The target is cysteine dioxygenase type I from Streptomycetaceae, possibly a single domain of the protein. Its site is a largely nonpolar face of β-strands, bordered by loops and a helical stretch. The binder is a helical minibinder of 83 residues. All structures and binding outcomes here come from computation, and none has been measured.

Target sequence: MTATPTTPAADDSGSPREDRQPAGADFALPSMDLAALRWFDPAGRAVQRLHASEQCDVIVVGWEAGQQSSYHDHGVSESVVIVVEGRITAESEGATRVLGPAEVLVTPRGAHHRMRNDGPERAVTFHVYAPPMSGGVSAPYRDHTTPSD

Starting binder: SLLLRVLKNPEKAIKFLRALLRGIRLAEKGKSPEEIRAVLREQFRDDFPDFTDEEIEELVQIIMDMIRGFMESRRRRRSDDDQ

Backbone model:
């Protein structure tokens, strides 16, 4: 356990080698202080850009209830989204999926989708795009779609 | 990319996020970059025993960049008080 007030995760700081979760055991989001990632904006999704390199872009998004992305794709980039807090509805042509904490959404290159927080609680999501969408390496969202995450 | 491969696996993704949050907390406590790297490197060796040293160093560097981006984002908001 670190010095945070959160419940220890499977990798307890006192005995990480002894307390590692076995492969295939119950999967759970570790108890952590999520305050560092929590940022919200009543005017629209709050985006924090944590990393940009030639290999990938990384952002964290805070969603108040009712906030949503456009319906869009990421051009040549694949994305992975992990729900950190709350629930997010992911819609793609003809289908929806509701994701809760620790669940992962993979969006293939060119796949159109929208993410939205159907509420009533706030949500936080962690996003990685590769190749990166910053600069000129990814197709602009606005060429074929409305703005993306 | 290595990070996408990690994050597509939910158990690995959680281990990565835990390491990121731990790194942020250590930085907020004033630990040096060298101290933070050492903690994360050891944690990743335990969490990803099948990864090469090069892969572990890449993950550590990605987290160090994210901590920097997070701290810069907070600093920019405080500099807006210069009015």
């Amino acid at each position: 356990m670190t010095a945070t007030p959160t419940t220890p995760a499977a990798d307890d700081s006192g005995s990480p080698r002894e307390d590692r979760q076995p492969a295939g055991a119950d999967f759970a989001l570790p108890s952590m202080d999520l305050a560092a990632l929590r940022w919200f904006d009543p005017a629209g999704r709050a985006v924090q850009r944590l990393h940009a390199s030639e290999q990938c872009d990384v952002i964290v998004v805070g969603w108040e209830a009712g906030q949503q992305s456009s319906y869009h794709d990421h051009g040549v980039s694949e994305s992975v989204v992990i729900v950190v807090e709350g629930r997010i509805t992911a819609e793609s042509e003809g289908a929806t999926r509701v994701l809760g904490p620790a669940e992962v959404l993979v969006t293939p290159r060119g796949a159109h989708h929208r993410m939205r927080n159907d509420g009533p609680e706030r949500a936080v999501t962690f996003h990685v795009y590769a190749p990166p969408m910053s600069g000129g390496v990814s197709a602009p969202y606005r060429d074929h779609t409305t703005p993306s995450d | 990319s290595l990070l996408l491969r990690v994050l597509k696996n939910p158990e690995k993704a959680i281990k990565f996020l835990r390491a990121l949050l731990r790194g942020i907390r250590l930085a907020e406590k004033g630990k040096s970059p060298e101290e933070i790297r050492a903690v994360l490197r050891e944690q990743f060796r335990d969490d990803f025993p099948d990864f090469t040293d090069e892969e572990i160093e890449e993950l550590v560097q990605i987290i160090m960049d994210m901590i920097r981006g997070f701290m810069e984002s907070r600093r920019r908001r405080r500099s807006d008080d210069d009015q």

At the outset, binder helix 1 lies across target Val80 and Val128, helix 2 runs from target Phe27 past Ile82 to Ala36, and helix 4 meets target Leu50 and His51. Each round edits the parent, meaning the best binder so far, and is compared with it.

The opening round makes p.Arg74Tyr in helix 4, and in silico affinity declines sharply. Arg74 has no stable contact with the target, whereas the tyrosine rests against target Ala36. The pose shifts: binder Phe70 gains target Leu37, but binder Leu7, Ile14 and Leu21 each lose a partner. Accommodating the ring may cost more packing than it adds.

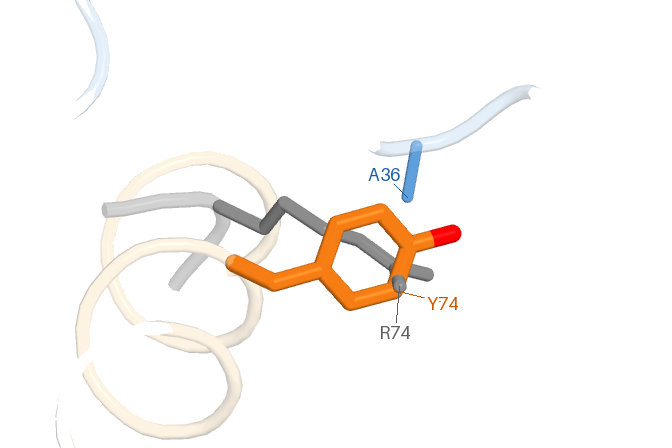
p.Arg74Tyr near target Ala36, with the old side chain gray, the new one orange and target residues blue. The close-ups each come from a single predicted structure, whose polar contacts are dashed; a bond that most other predictions lack is treated as absent in the text.

If the binder takes on p.Leu3Gln/p.Arg25Glu, its engagement will likely be severely impaired. In the parent, Leu3 in helix 1 sits on target Val128, and Arg25 in helix 2 grazes target Asp33. The variant cannot be placed reliably. A polar group on a greasy surface and an acid beside another acid are both plausible causes.

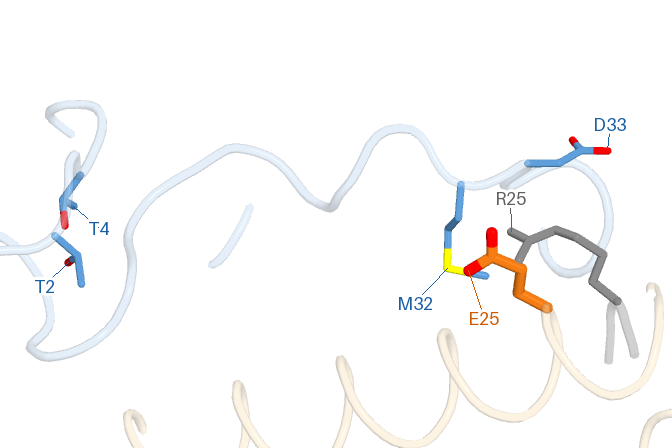
p.Arg25Glu with target Met32 and Asp33.

With p.Pro10Arg/p.Leu21Asp, both in helix 2, the modelled association improves. Pro10 lies against target Phe27 and Val104; the arginine instead contacts target Ala102 and hydrogen-bonds to its backbone, which proline cannot do. Position 21 trades target Met32 and Leu37 for Asp33 and Leu34. The hydrogen bond is an attractive explanation, but neither edit is isolated. The pair becomes the parent.

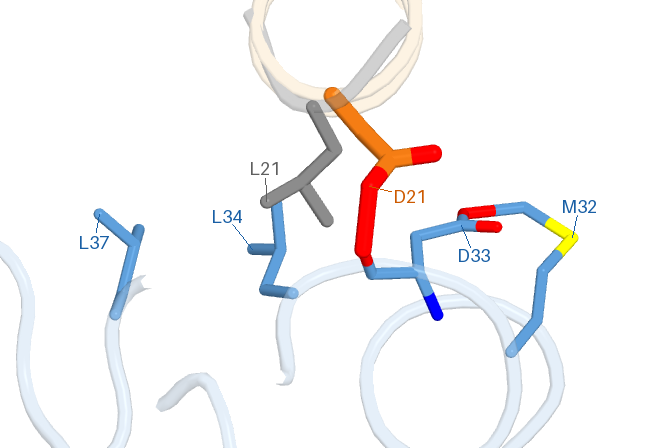
p.Leu21Asp with target Met32, Asp33, Leu34 and Leu37.

Introducing p.Leu3Met/p.Arg10His is predicted to disfavor binding. Met3 keeps target Val128 and adds Cys56. His10 retains the backbone hydrogen bond to target Ala102 but gives up the packing there, while binder Ile14 also loses Ala102 and binder Leu4 loses Val128. These losses may outweigh the methionine's extra reach.

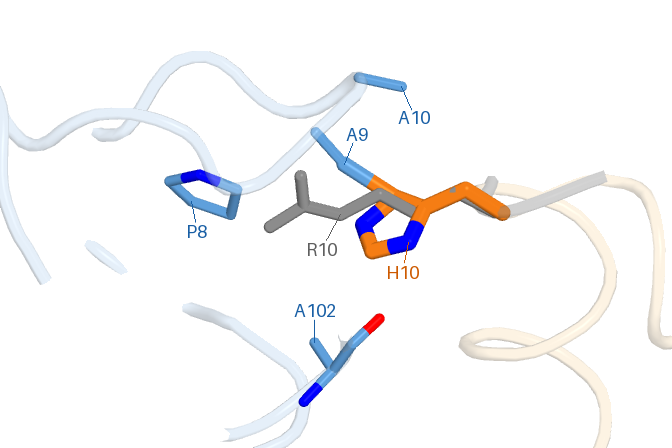
p.Arg10His near target Ala102, with the old binder laid onto the new pose.

Taken alone, p.Leu7Arg may well bind far less tightly than the parent, according to the model. Leu7, in helix 1, nestles among target Val80, Phe126 and Val128, and with arginine no dependable pose emerges. These residues offer a charge no partner, so burying one here is probably very costly.

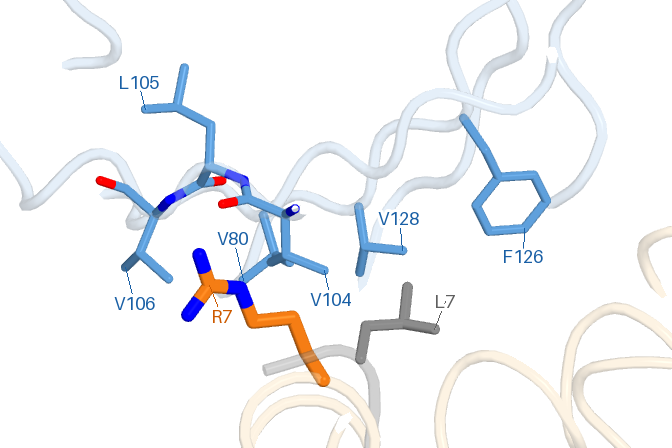
p.Leu7Arg laid onto the parent's pose, among target Val80, Phe126 and Val128.

Following p.Lys8Ala/p.Asp21Leu, the binder is expected to bind more weakly. Lys8, in helix 1, forms a salt bridge with target Glu78 and lays its chain over Val80 and Val106. Alanine loses the bridge and only brushes the nearby valines. The restored Leu21 keeps target Leu34 and exchanges Asp33 for Leu37. The missing lysine is a reasonable suspect, although the reversal at 21 could contribute.

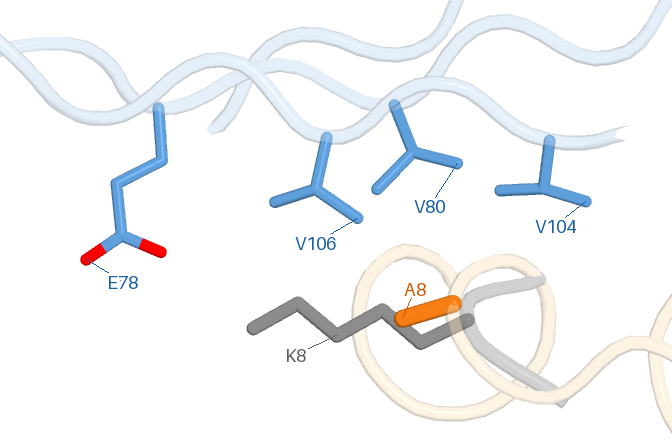
p.Lys8Ala with target Glu78, Val80, Val104 and Val106.

For p.Ile24Ala in helix 2, computed affinity falls below the parent's. Ile24 only skims target Ala36. With alanine the pose moves, bringing position 24 onto target Leu34 and binder Asp21 onto target Met32. The isoleucine's bulk may help set how the helix sits, despite its light contact.

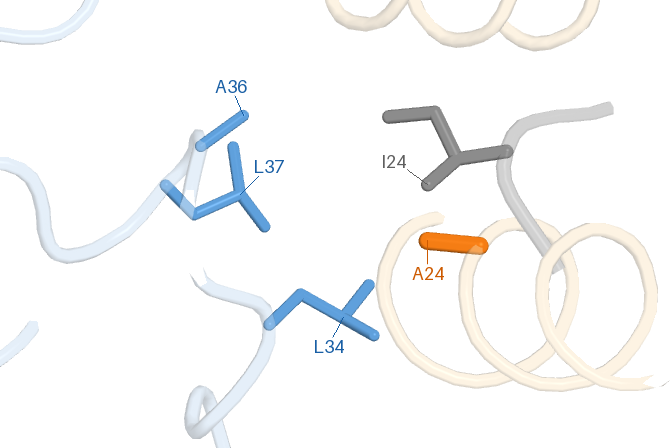
p.Ile24Ala with target Leu34, Ala36 and Leu37.

Given p.Leu7Arg/p.Leu17Asp, predicted engagement is badly impaired. Leu7 normally covers target Val80, Phe126 and Val128, and Leu17 in helix 2 covers target Ile82 and Phe126. With both charged, the complex has no trustworthy pose. Arg7 alone already has this effect, so the round says little about Asp17 except that it brings no rescue.

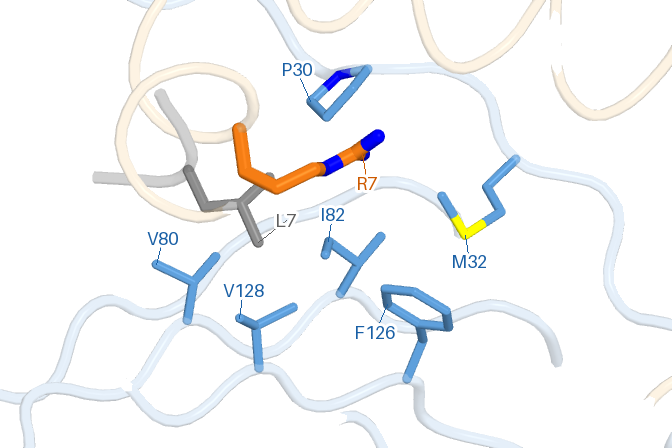
p.Leu7Arg with target Val80, Ile82, Phe126 and Val128.

With p.Arg77Lys in helix 4, the association seems to hold in the model. Both side chains lean on target Trp39, suggesting that either long, basic residue can cover the indole. The parent keeps its arginine.

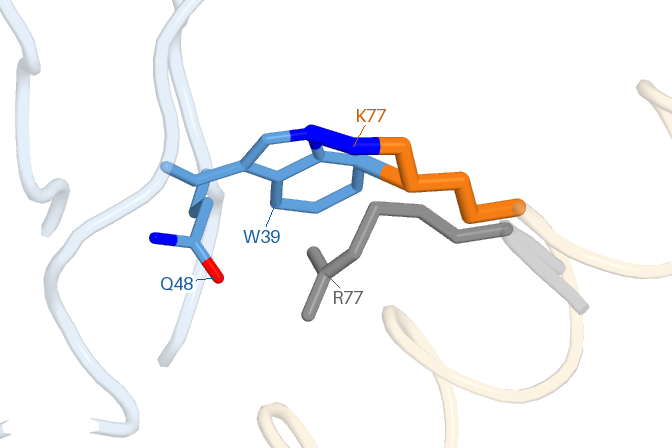
p.Arg77Lys with target Trp39 and Gln48.

Placing p.Leu17Val in helix 2 disfavors binding in the prediction. Leucine reaches target Ile82 and Phe126, while valine touches only target Met32, and binder Leu4 also slips off target Glu78. Being nonpolar is apparently not enough: valine is probably too short to reach the strands, and it is also a poorer helix former.

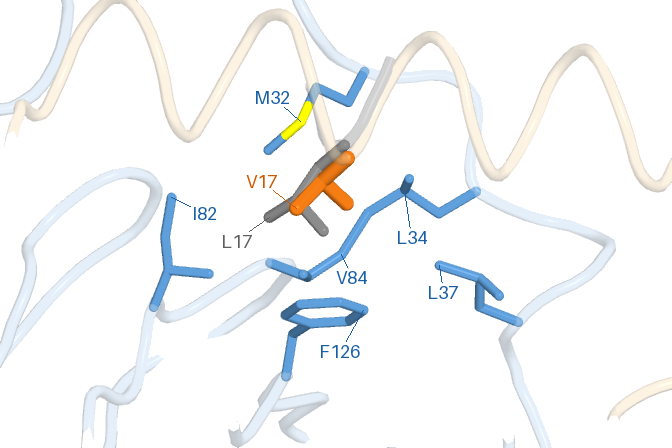
p.Leu17Val near target Met32, Ile82 and Phe126, with the old binder laid onto the new pose.

On its own, p.Leu7Met is predicted to bind more tightly than the parent. The methionine keeps target Val80 and Phe126 and exchanges Val128 for Ile82. Its flexible, unbranched chain may fit this patch better than leucine while remaining uncharged, unlike arginine. The edit is carried forward.

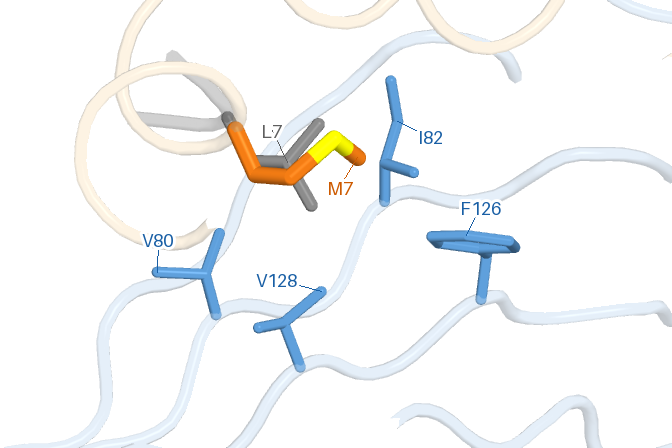
p.Leu7Met among target Val80, Ile82, Phe126 and Val128.

After p.Ile63Ala in helix 4, modelled binding is weaker. Neither residue makes lasting contact with the target, though binder Arg18 loses its contact with target Met32. The contacts do not really explain this result; Ile63 may support the binder's own fold.

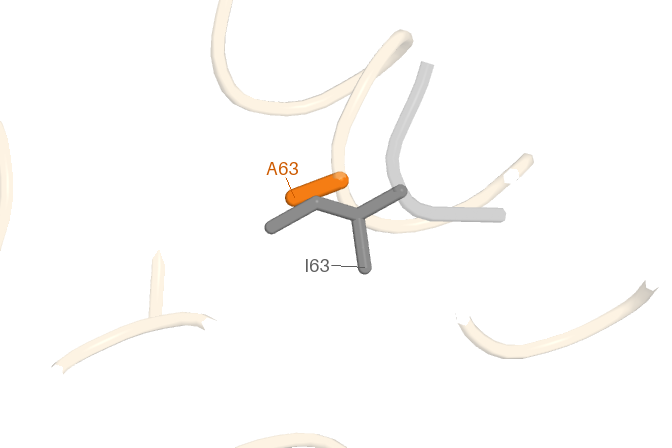
p.Ile63Ala, with no target residue close enough to be drawn.

The p.Gly69Asn/p.Ser73Gln variant shows improved affinity in silico. These positions lie a turn apart on helix 4, and neither engages the target consistently in the parent. Asn69 now hydrogen-bonds to the backbone of target Leu50 and packs against Leu50 and Val137, while Gln73 hydrogen-bonds to the backbone of target Arg49. Binder Leu17 also picks up target Leu34. Amides suit exposed strand backbone because they can both donate and accept hydrogen bonds. Their separate shares are unknown, and both enter the parent.

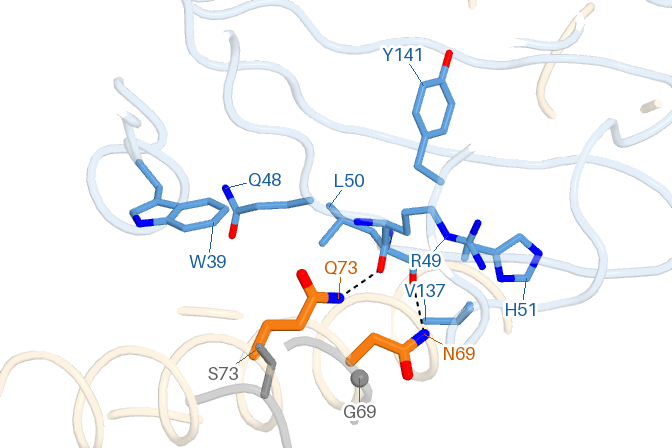
p.Gly69Asn/p.Ser73Gln with target Arg49, Leu50 and Val137.

If the binder carries p.Arg45Lys/p.Phe70Tyr, engagement is expected to be preserved. Position 45, in helix 3, has no regular target partner with either residue. In helix 4, Tyr70 meets target Ala36 and Leu37 just as Phe70 does, so the ring seems to supply the contact without help from the hydroxyl. Neither edit is kept.

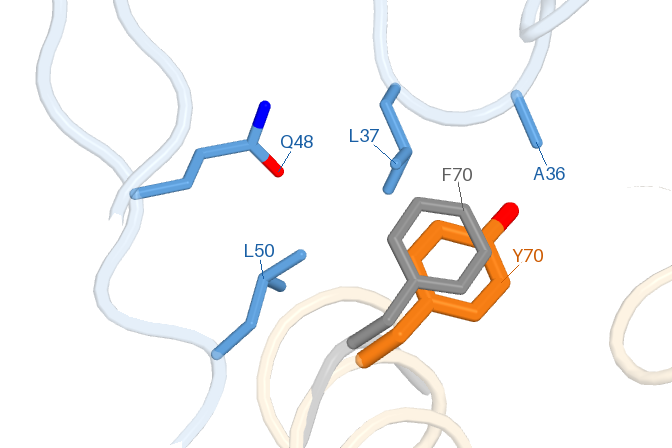
p.Phe70Tyr with target Ala36, Leu37, Gln48 and Leu50.

With p.Glu58Arg in helix 4, the computed association stays about level. Both residues make only glancing contact with target Gln55, which may be why reversing the charge matters so little. Binder Arg77 gains a hydrogen bond to target Gln48 without evident benefit, and the parent stands.

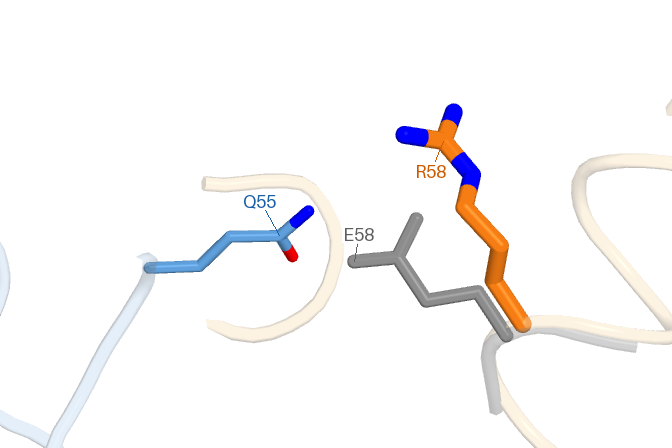
p.Glu58Arg beside target Gln55.

The combination p.Arg10His/p.Met66Asn strongly disfavors predicted binding. Met66, in helix 4, spans target Leu50, His51, Val58 and Phe126, of which asparagine keeps only Leu50. His10 preserves both interactions with target Ala102 and adds Phe27. Elsewhere, binder Phe16 gains target Phe126 and binder Leu17 loses target Leu34. A short polar residue in a mostly nonpolar pocket is the likelier culprit, but His10 appears in the earlier weakened pair too and cannot be cleared.

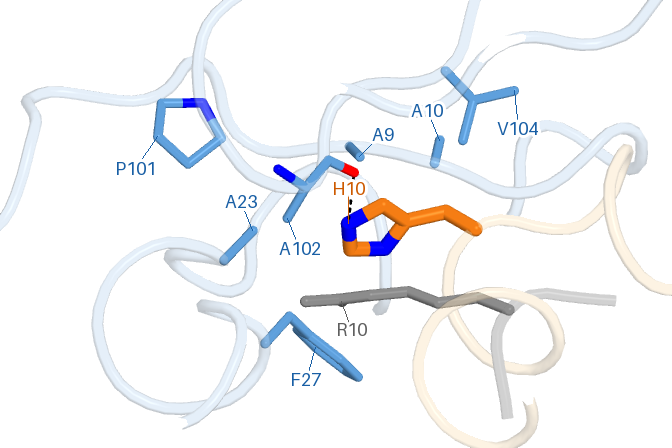
p.Arg10His with target Phe27, Pro101, Ala102 and Val104.

By itself, p.Arg74Thr may well bind as tightly as the parent in the model. Neither residue holds a contact with the target, and the hydrogen bond that appears between binder Arg77 and target Gln48 again brings no clear gain. This fits the idea that tyrosine's earlier penalty comes from its ring rather than from losing arginine. The edit is not adopted.

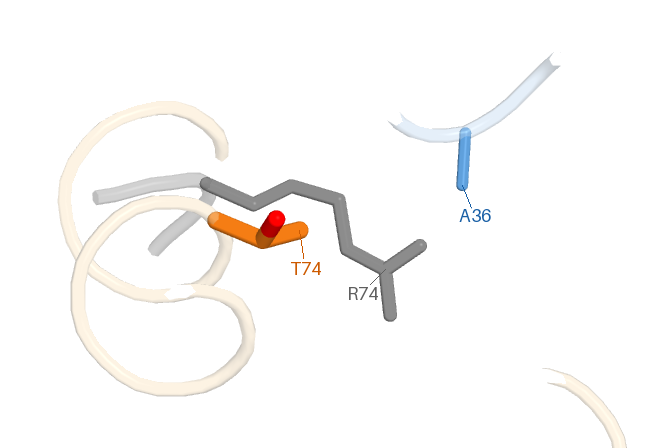
p.Arg74Thr near target Ala36.

The best design overall is p.Leu7Met/p.Pro10Arg/p.Leu21Asp/p.Gly69Asn/p.Ser73Gln. It is predicted to bind far better than the starting binder, with a confidently modelled interface.

Final binder: SLLLRVMKNREKAIKFLRALDRGIRLAEKGKSPEEIRAVLREQFRDDFPDFTDEEIEELVQIIMDMIRNFMEQRRRRRSDDDQ

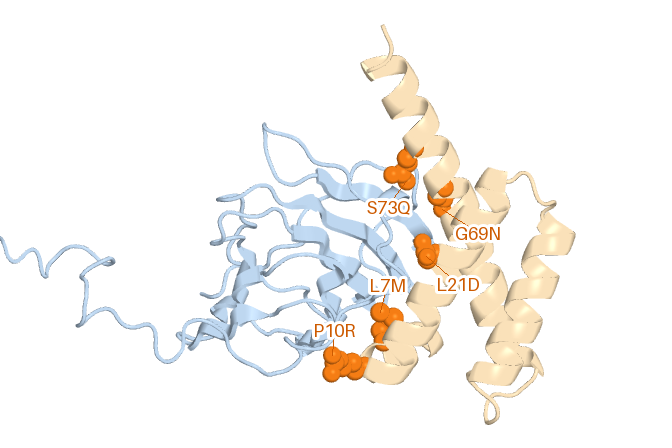
The whole final complex, with the target pale blue, the binder pale orange and side chains that differ from the start as orange spheres.

The predictions favor a nonpolar center covering target Val80, Ile82, Phe126 and Val128. The binder supplies it through Leu3, Leu4, Met7 and Leu17, with Met66 bridging from target Phe126 to Leu50. Methionine is preferred to leucine at 7, and leucine to valine at 17. Alongside, binder Ile24 and an aromatic ring at 70 meet the target's helical stretch, and arginine or lysine at 77 covers target Trp39.

Around that center, the favored design pairs binder Lys8 with target Glu78, Arg25 with Asp33, and Asp65 with His51. It also reaches the target backbone, from binder Arg10 to Ala102, Asn69 to Leu50 and Gln73 to Arg49, though these residues, like Asp21, are supported only as members of paired edits. The model argues against arginine at 7, tyrosine at 74, and trimming 17 to valine or 24 or 63 to alanine. With less certainty, it also discourages polar residues at 3 and 66, alanine at 8, histidine at 10 and an acid at 25.